# Interface chemistry of a nanobody against an actinomycete carrier domain

## The site and the starting design

The target is a carrier domain-containing protein from Actinomycetes. Carrier domains hold their cargo on a flexible arm attached to a conserved serine. The site studied here poses a mixed chemical problem. Exposed leucine and methionine side chains call for nonpolar cover, but they sit among serine, threonine and acidic residues, and a nearby loop offers backbone polar groups. A binder must cover the greasy part without leaving the polar groups unsatisfied.

Target sequence: MDATTANDLSSKVLATVITAVQRVYSGEVDENLDLIAAGFDSLSSMELTTILEQELGVDCTLADIFDTTSLVELADLLVQRINEAGNR

Starting nanobody (VHH) sequence: QVQLQESGGGSVQPGGSLTLSCAASGYGQRILVMGWFRQAPGKENEGVAAIDFVINRPTYADSVKGRFTISRDNAKDTVYLRMNSLKPEDTAIYYCASINEDLRTGRQHTYWGQGTQVTVSS

Structure prediction before any mutation:
């Protein structure tokens, strides 16, 4: 994957993450949002991971929600998984 | 592997009640969260209720708060959704979901039931 394609993927994944969060969370959403600190509970976390798996075609788990502190961090983790799937 | 078996769906009139159940089975798994989702005709799948198995804490969508109650049988991997004061907009296919941790690998995975129809109409 060249640098131009990598930048496009990162931007698209982050936009997808932000849009998915907006579908299940009523507060302000930006790239720095910490989902656990924002009050995501078991239900909203299950909703979010389901949307992200459907939209991105890679695994997204509760651990991903709990172990990240921003949407940028979550998006970067998902980008890595997409890249790993593509290298196969 | 993990299997989720739903039951309790059916048809009721507005104001009626139904209780759904979901029994989870599987070897070598620990349930972290179980919950209910629904998909109405022409709508996206939406979360209804979930219960955290670690802290035993229920959560609900705003649209069902005060009308629906999720609970679990502490002796079994079974959850219930008691639905009271049912409205036509509650009509949907209801799916049980479970997030489990594989005890051998520590990996988490979401499992889904087959769905059970709930119809609320005059």
């Amino acid at each position: 994957m060249d640098a131009t394609t990598a930048n496009d993927l990162s931007s698209k994944v982050l936009a997808t993450v932000i849009t998915a969060v907006q579908r299940v969370y009523s507060g302000e959403v930006d790239e720095n949002l910490d989902l656990i600190a924002a009050g995501f509970d078991s239900l909203s976390s299950m909703e979010l991971t389901t949307i992200l798996e459907q939209e991105l075609g890679v695994d997204c788990t509760l651990a991903d929600i709990f172990d990240t502190t921003s949407l940028v961090e979550l998006a970067d983790l998902l980008v890595q998984r997409i890249n790993e799937a593509g290298n196969r | 592997q993990v299997q989720l078996q739903e039951s309790g769906g059916g048809s009721v009139q507005p104001g009626g009640s139904l209780t759904l159940s979901c029994a989870a089975s599987g070897y070598g798994q620990r349930i972290l969260v179980m919950g209910w989702f629904r998909q109405a005709p022409g709508k996206e799948n939406e979360g209804v209720a979930a219960i955290d198995f670690v802290i035993n804490r229920p959560t609900y969508a705003d649209s069902v708060k005060g009308r629906f109650t999720i609970s679990r049988d502490n002796a079994k991997d079974t959850v219930y959704l008691r639905m009271n004061s049912l409205k036509p907009e509650d009509t949907a296919i209801y799916y049980c979901a479970s997030i489990n941790e594989d005890l051998r690998t520590g990996r988490q995975h979401t499992y889904w039931g087959q769905g059970t129809q709930v119809t609320v109409s005059s």

Residues are numbered sequentially along each chain as shown, so antibody numbering schemes do not apply. All changes were made in the nanobody. Each design was built from the best one so far, here called the baseline; a change predicted to improve on it was kept, and any other was dropped. Every gain or loss described below, like every structure, was computed and not measured.

In the starting model, the binder's Val33 (CDR1) and Ile99 (CDR3) covered the target's Met46, with Val33 also touching Ser42 and Ile99 touching Leu62. In CDR2, Ala50 lay against Ser42 and Leu43, Asp52 hydrogen-bonded to Ser42, and Thr59 touched Asp41. Gln108 (CDR3) contacted Thr61 and the backbone of Leu62. The framework contributed Phe37 against Met46 and Glu47, a Glu44 salt bridge with Arg23, a hydrogen bond from the Gly47 backbone to Glu47, and Trp112 against Thr50.

## CDR1 and CDR3 beside Met46

The first design combined G35A + A97M, and the predicted consequence for complex formation was a loss. Gly35 in CDR1 and Ala97 in CDR3 had each made only slight contact with the target's Met46. The model could not place either replacement with confidence. Both new side chains were larger, so crowding near Met46 is a possible reason.

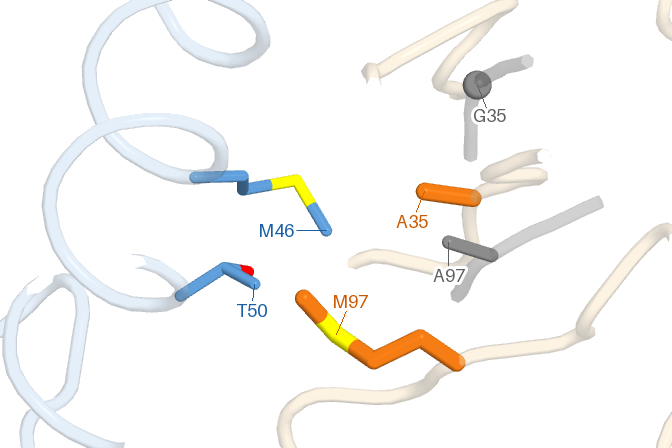
Close-up of A97M and G35A, with the old side chains in gray, the new ones in orange and the target's Met46 and Thr50 in blue. Only one of the repeated predictions is pictured each time, with dashes for its possible hydrogen bonds; a bond that most other predictions lack is treated as absent in the text.

Against the baseline, the A97F + S98G variant was predicted to lose on affinity. Ala97 again gave up its light contact with Met46, while Ser98 had no steady contact to lose. Neither new residue was confidently placed. The bulk of Phe97 may have been hard to accommodate, though the paired change leaves its share unknown.

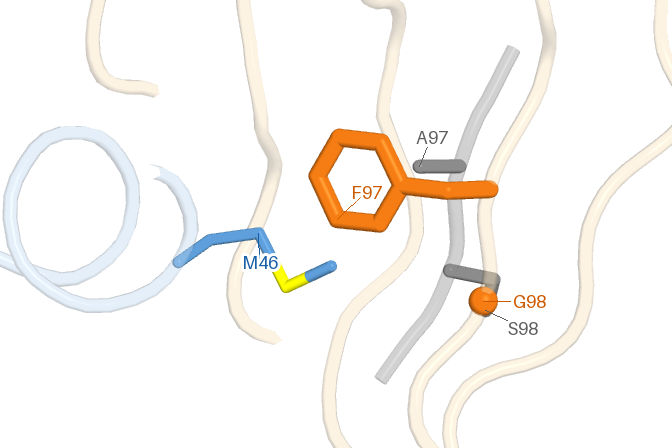
Close-up of A97F and S98G near the target's Met46.

## CDR2 position 59 and CDR3 position 99

The T59F + I99V variant was thought to leave this binder better able to bind the target, and it became the new baseline. Thr59 had touched only Asp41; Phe59 was modelled against both Asp41 and Ser42. Val99 kept the contacts of Ile99 with Met46 and Leu62. The larger surface of Phe59 is a plausible source of the gain, but neither change was tested alone.

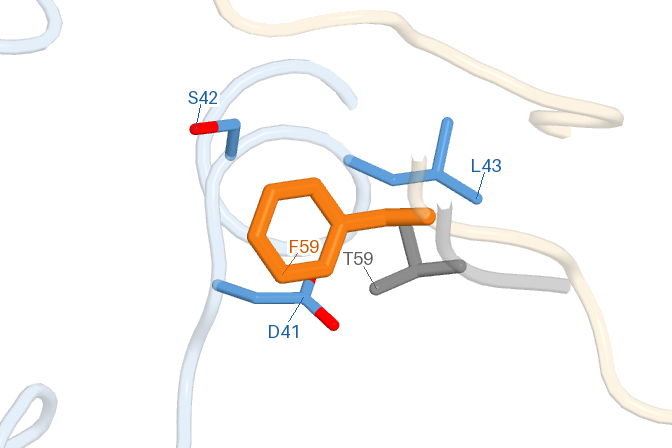
Close-up of T59F with the target's Asp41, Ser42 and Leu43.

Per the model, F59L + R107W probably lowered affinity for the target by a large margin. In the baseline, Phe59 covered Asp41 and Ser42, while Arg107 in CDR3 formed a salt bridge with the target's Asp59, despite lying near the like-charged Arg81. Neither replacement had a confident position. Tryptophan carries no charge to pair with Asp59, which may account for part of the loss.

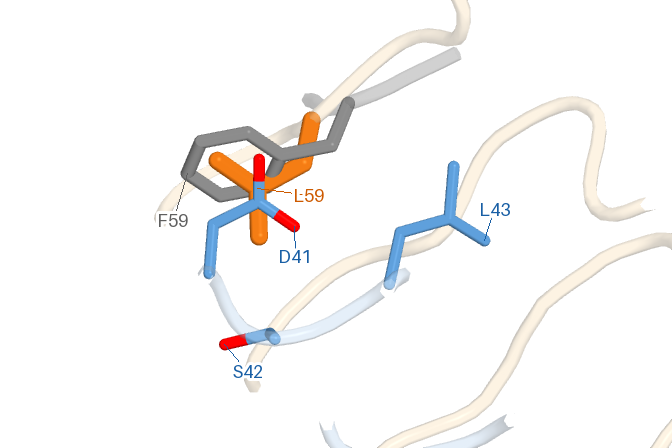
Close-up of F59L with the target's Asp41, Ser42 and Leu43.

Within the binding region, F59I + V99I was predicted to disfavor binding strongly. Phe59 had rested on Asp41 and Ser42, and Val99 on Met46 and Leu62, but the new contacts could not be modelled reliably. Isoleucine is smaller than phenylalanine and may have covered less of the target at position 59. The result does not separate that effect from the return of Ile99.

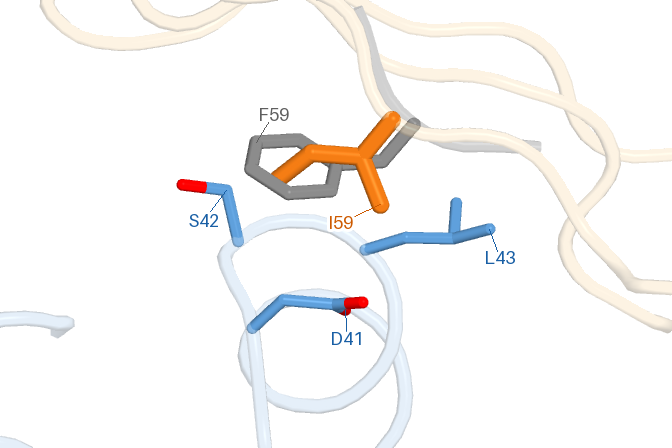
Close-up of F59I with the target's Asp41, Ser42 and Leu43.

## The CDR3 tip and the center of the site

For R107H + Q108H, the predicted consequence for complex formation was a loss. Arg107 had paired with Asp59; His107 found no lasting partner. Gln108 had touched Thr61, and its side chain had hydrogen-bonded to the backbone of Leu62 and Ala63; His108 kept only a faint contact with Thr61. Histidine is mostly uncharged at neutral pH, so a weakened attraction to Asp59 is one likely factor.

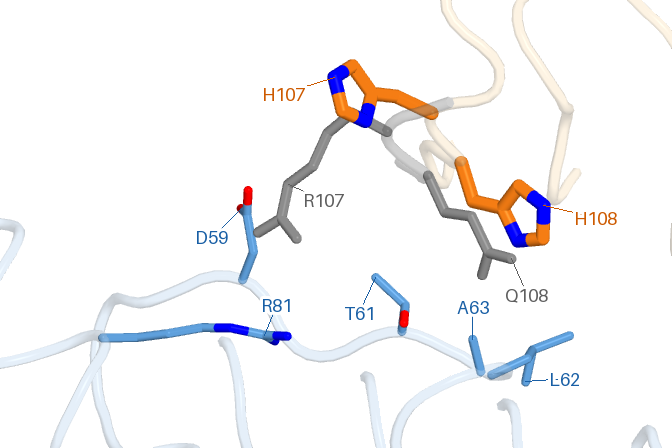
Close-up of Q108H and R107H with the target's Asp59, Thr61, Leu62, Ala63 and Arg81.

Against the baseline, the V99I + Q108F variant was predicted to lose heavily on affinity. Val99 had covered Met46 and Leu62, and Gln108 had held the backbone of Leu62 and Ala63. No dependable placement emerged for either new residue. A phenylalanine side chain cannot hydrogen-bond as glutamine does, which may explain some of the drop.

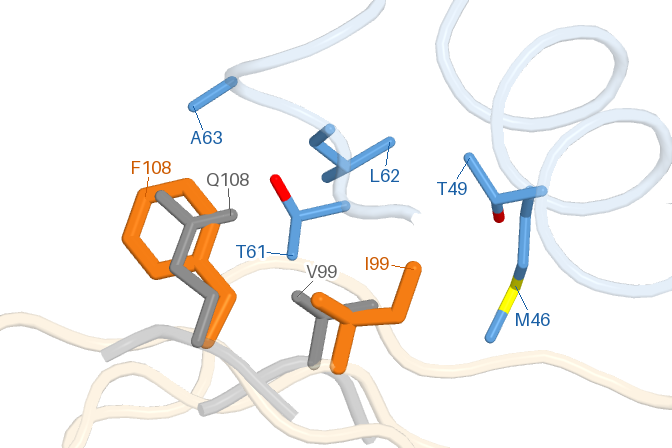
Close-up of Q108F and V99I with the target's Met46, Thr49, Thr61, Leu62 and Ala63.

The V33G + F59W variant was thought to leave this binder far less able to bind the target. In the baseline, Val33 touched Ser42, Met46 and Leu62, and Phe59 touched Asp41 and Ser42. The modelled positions of the replacements were unreliable. Glycine has no side chain with which to cover those three target residues, a likely but unisolated contribution.

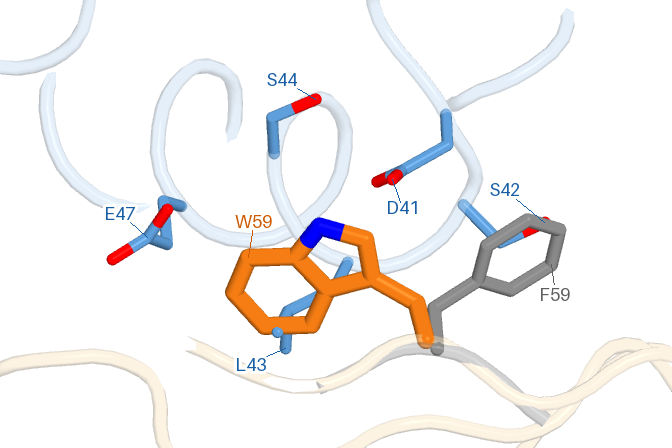
Close-up of F59W, laid onto the earlier design's pose, with the target's Asp41, Ser42, Leu43, Ser44 and Glu47.

Per the model, R107W + Q108F probably lowered affinity for the target by a wide margin. The baseline offered a salt bridge from Arg107 to Asp59 and side-chain hydrogen bonds from Gln108 to the backbone of Leu62 and Ala63. The new aromatic residues could not be placed confidently. The swap removed a charge and an amide at once, so lost polar contacts are a reasonable inference.

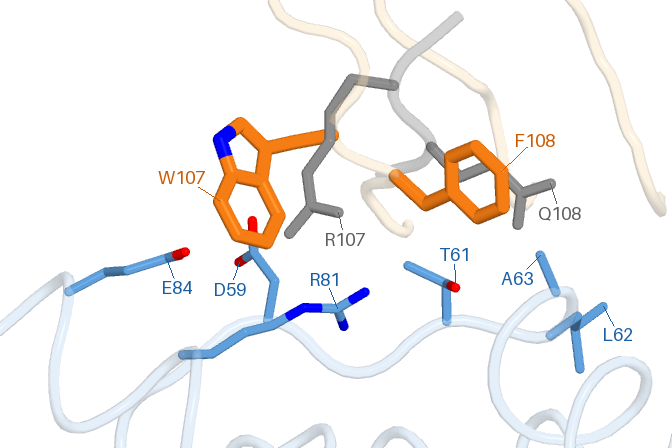
Close-up of Q108F and R107W with the target's Asp59, Thr61, Leu62, Ala63, Arg81 and Glu84.

## CDR2 over Ser42 and Leu43

Within the binding region, D52L + F59R was predicted to disfavor binding strongly. Asp52 had hydrogen-bonded to the target's Ser42, next to the contacts of Phe59 with Asp41 and Ser42. The fate of both sites was unclear in the model. Leucine cannot replace the hydrogen bond of aspartate, which may have contributed to the loss.

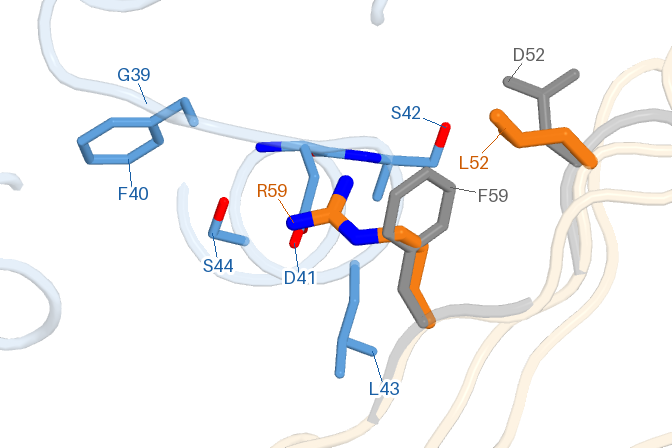
Close-up of F59R and D52L, laid onto the earlier design's pose, with the target's Gly39, Phe40, Asp41, Ser42, Leu43 and Ser44.

With A50N + V99A, the predicted consequence for complex formation was a large loss. Ala50 had rested on Leu43, and Val99 on Met46 and Leu62; neither substitute was placed with confidence. Alanine is smaller than valine and would be expected to cover less nonpolar surface at position 99. The effect of polar Asn50 beside Leu43 cannot be separated from it.

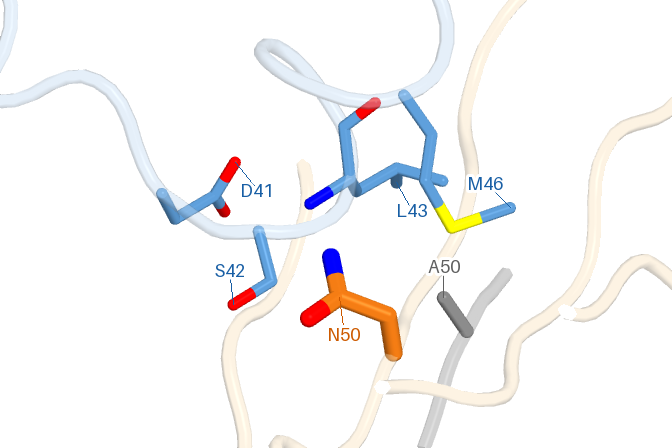
Close-up of A50N with the target's Asp41, Ser42, Leu43 and Met46.

Against the baseline, the A50M variant was predicted to lose on affinity. Met50 kept the contact with Leu43 and added one with Met46, but the binder's Val33 lost its contacts with Ser42 and Met46. This was an exchange of contacts, and the contacts alone do not show why the balance was unfavorable.

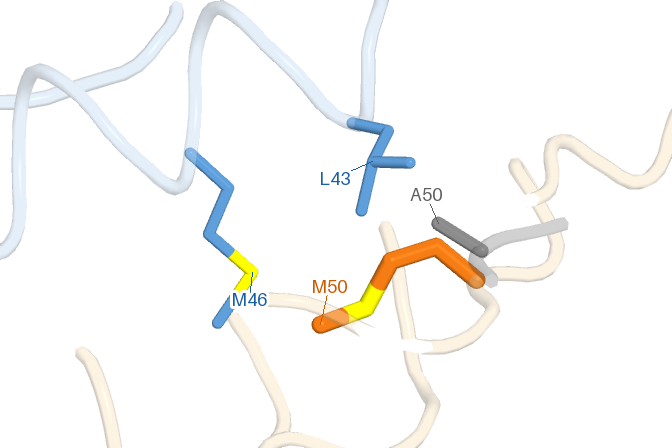
Close-up of A50M with the target's Leu43 and Met46.

The D52S variant was thought to leave this binder far less able to bind the target. This single change replaced the aspartate that hydrogen-bonded to the target's Ser42, and the model gave no trustworthy position for Ser52. Serine can also hydrogen-bond, but it is shorter and uncharged, so it may not have reached Ser42 as effectively.

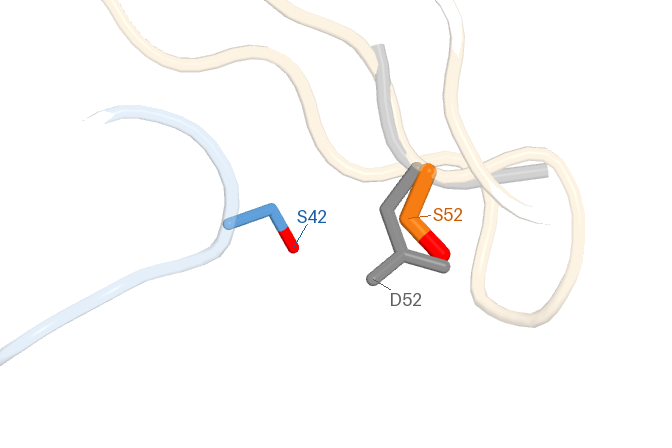
Close-up of D52S, laid onto the earlier design's pose, with the target's Ser42.

## CDR1 position 33 against Ser42, Met46 and Leu62

Per the model, V33M + Q108V probably lowered affinity for the target substantially. Val33 had touched Ser42, Met46 and Leu62, while Gln108 had held the backbone of Leu62 and Ala63. Neither new contact set could be established. Valine at position 108 cannot form side-chain hydrogen bonds, which offers a partial explanation.

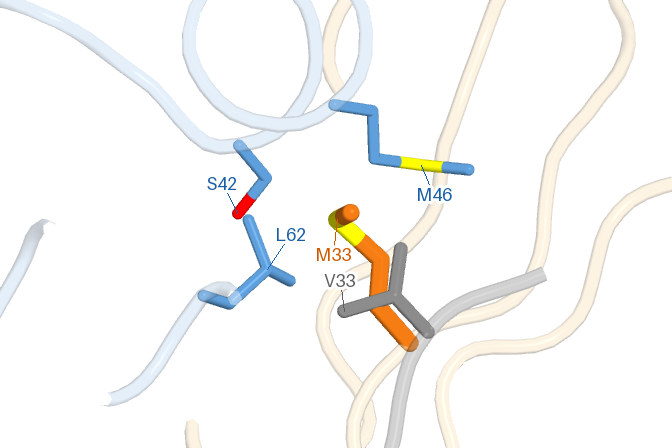
Close-up of V33M with the target's Ser42, Met46 and Leu62.

Within the binding region, V33Y alone was predicted to disfavor binding strongly. The compact Val33 had met Ser42, Met46 and Leu62 together, whereas Tyr33 could not be placed with confidence. Tyrosine is much larger than valine, so a poor fit in this central position is the simplest inference.

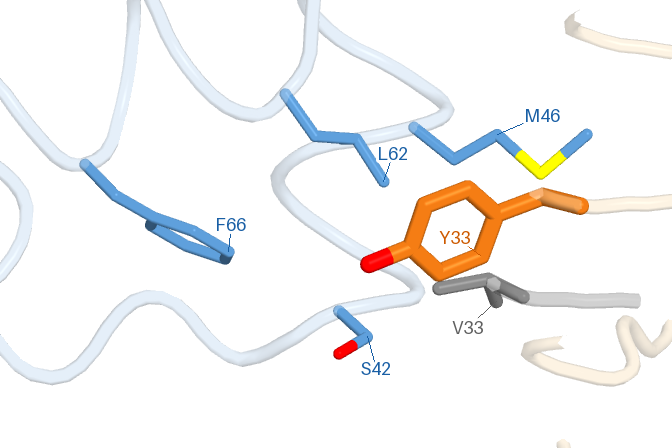
Close-up of V33Y with the target's Ser42, Met46, Leu62 and Phe66.

## CDR2 and CDR3 around the Thr61 loop

For F59M + R107P, the predicted consequence for complex formation was a loss. Met59 kept the contacts with Asp41 and Ser42 and added Leu43, but Pro107 had no steady partner in place of Asp59. Elsewhere, Val33 lost Leu62 and Asp52 lost its hydrogen bond to Ser42. The missing charge at position 107 may have outweighed the extra contact at position 59.

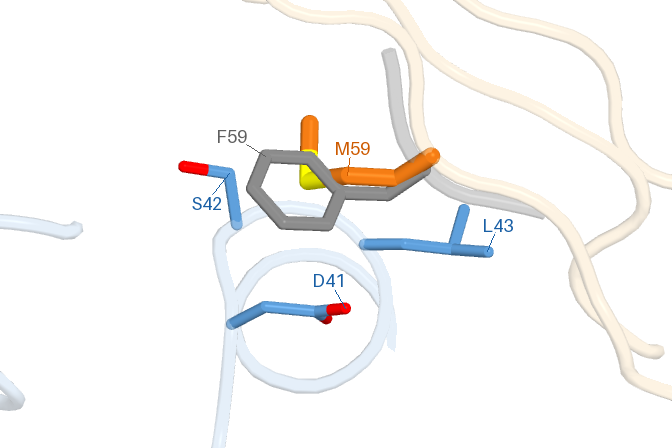
Close-up of F59M with the target's Asp41, Ser42 and Leu43.

Against the baseline, the Q108E variant was predicted to win on affinity, and the single change was carried forward. Glu108 kept the contact with Thr61 and the side-chain hydrogen bonds to the backbone of Leu62 and Ala63, and added contact with Leu62. The negative charge of glutamate may have strengthened these polar interactions.

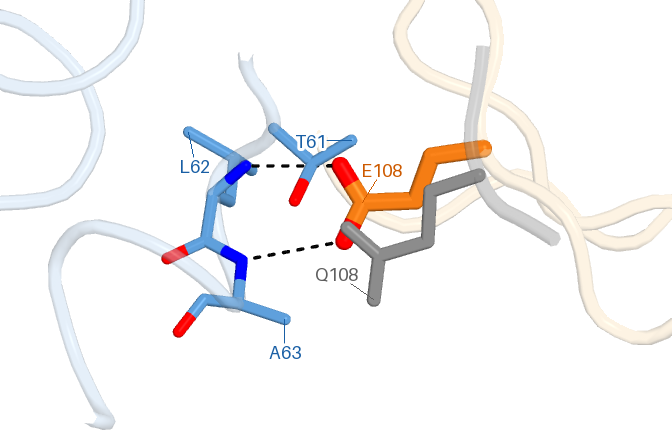
Close-up of Q108E with the target's Thr61, Leu62 and Ala63.

The A50L + T110K variant was thought to leave this binder better able to bind the target, and it became the new baseline. Leu50 reached Ser42, Leu43 and Met46, where Ala50 had touched only Leu43. Thr110 had no steady contact; Lys110 formed a salt bridge with the target's Glu53, touched Thr49, and hydrogen-bonded to Thr49 and the backbone of Cys60. Trp112 also gained Met46, although Val33 lost Ser42 and Met46. Attraction between Lys110 and Glu53 is a likely contributor, but the two changes were not separated.

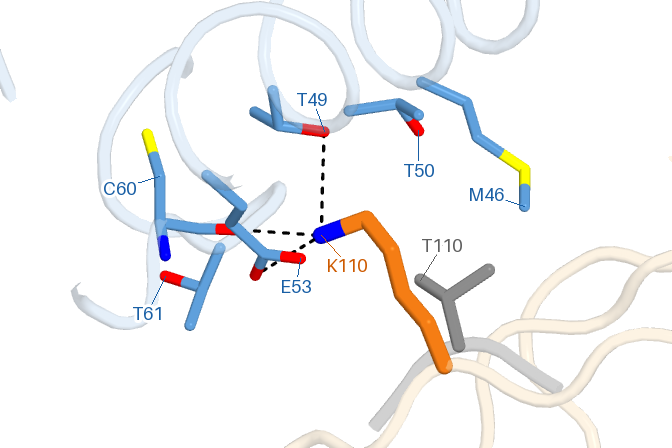
Close-up of T110K with the target's Met46, Thr49, Thr50, Glu53, Cys60 and Thr61.

Per the model, F59Y + K110E probably lowered affinity for the target by a large margin. Phe59 had covered Asp41 and Ser42, and Lys110 had paired with Glu53. Neither replacement was placed reliably. Glu110 would bring a negative charge toward the target's own Glu53, so repulsion is a plausible cause, with the role of Tyr59 unresolved.

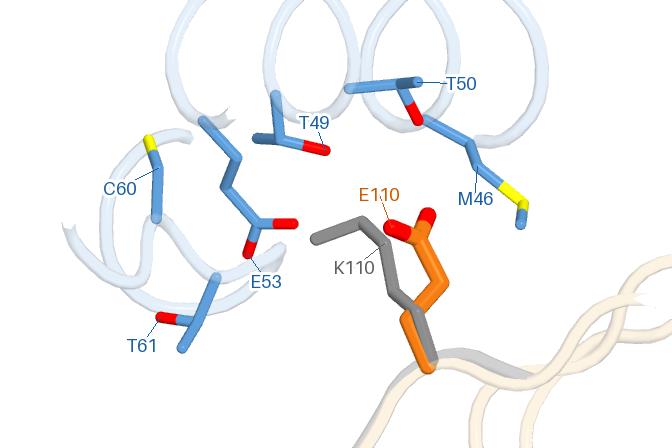
Close-up of K110E, laid onto the earlier design's pose, with the target's Met46, Thr49, Thr50, Glu53, Cys60 and Thr61.

## The best design

The A50L + T110K design remained the best. Relative to the start it carried A50L + T59F + I99V + Q108E + T110K, and it was predicted to bind far better, with a confidently modelled interface.

Final nanobody sequence: QVQLQESGGGSVQPGGSLTLSCAASGYGQRILVMGWFRQAPGKENEGVALIDFVINRPFYADSVKGRFTISRDNAKDTVYLRMNSLKPEDTAIYYCASVNEDLRTGREHKYWGQGTQVTVSS

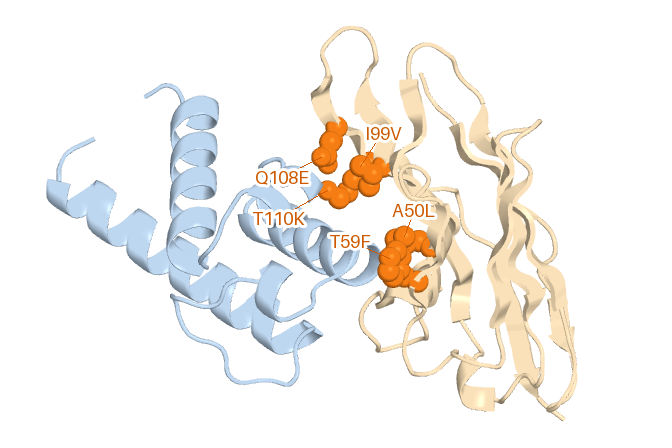
The whole final complex, with the target in pale blue, the binder in pale orange and the side chains that differ from the start as orange spheres.

## What this site asks of a binder

The predictions favored compact nonpolar cover at the center and well-placed polar groups around it. At position 33, valine was preferred: tyrosine alone was much worse, and glycine and methionine appeared only in losing pairs. Position 99 seemed to suit valine over Met46 and Leu62, though its alternatives were always tested with other changes. Leucine at position 50 accompanied a gain, whereas methionine alone was unfavorable, so greater size by itself is not a safe guide.

Aspartate at position 52 was favored for its hydrogen bond to Ser42; serine alone was a poor substitute. At position 59, phenylalanine accompanied the first gain, and all six later replacements, including two other aromatics, fell in losing pairs. Its value is therefore likely but not isolated.

On CDR3, glutamate at position 108 had the clearest support, having improved the prediction alone while holding the backbone of Leu62 and Ala63. Nonpolar residues there are best avoided, with the caution that they were tested only in pairs. Arginine at position 107 appeared useful opposite Asp59, and lysine at position 110 suited Glu53; an acid at 110 would be a doubtful choice. Bulk at position 97 also looked unfavorable.

The framework contacts of Phe37, Glu44, Gly47 and Trp112 persisted in the final model but were never varied, so their importance remains untested even computationally.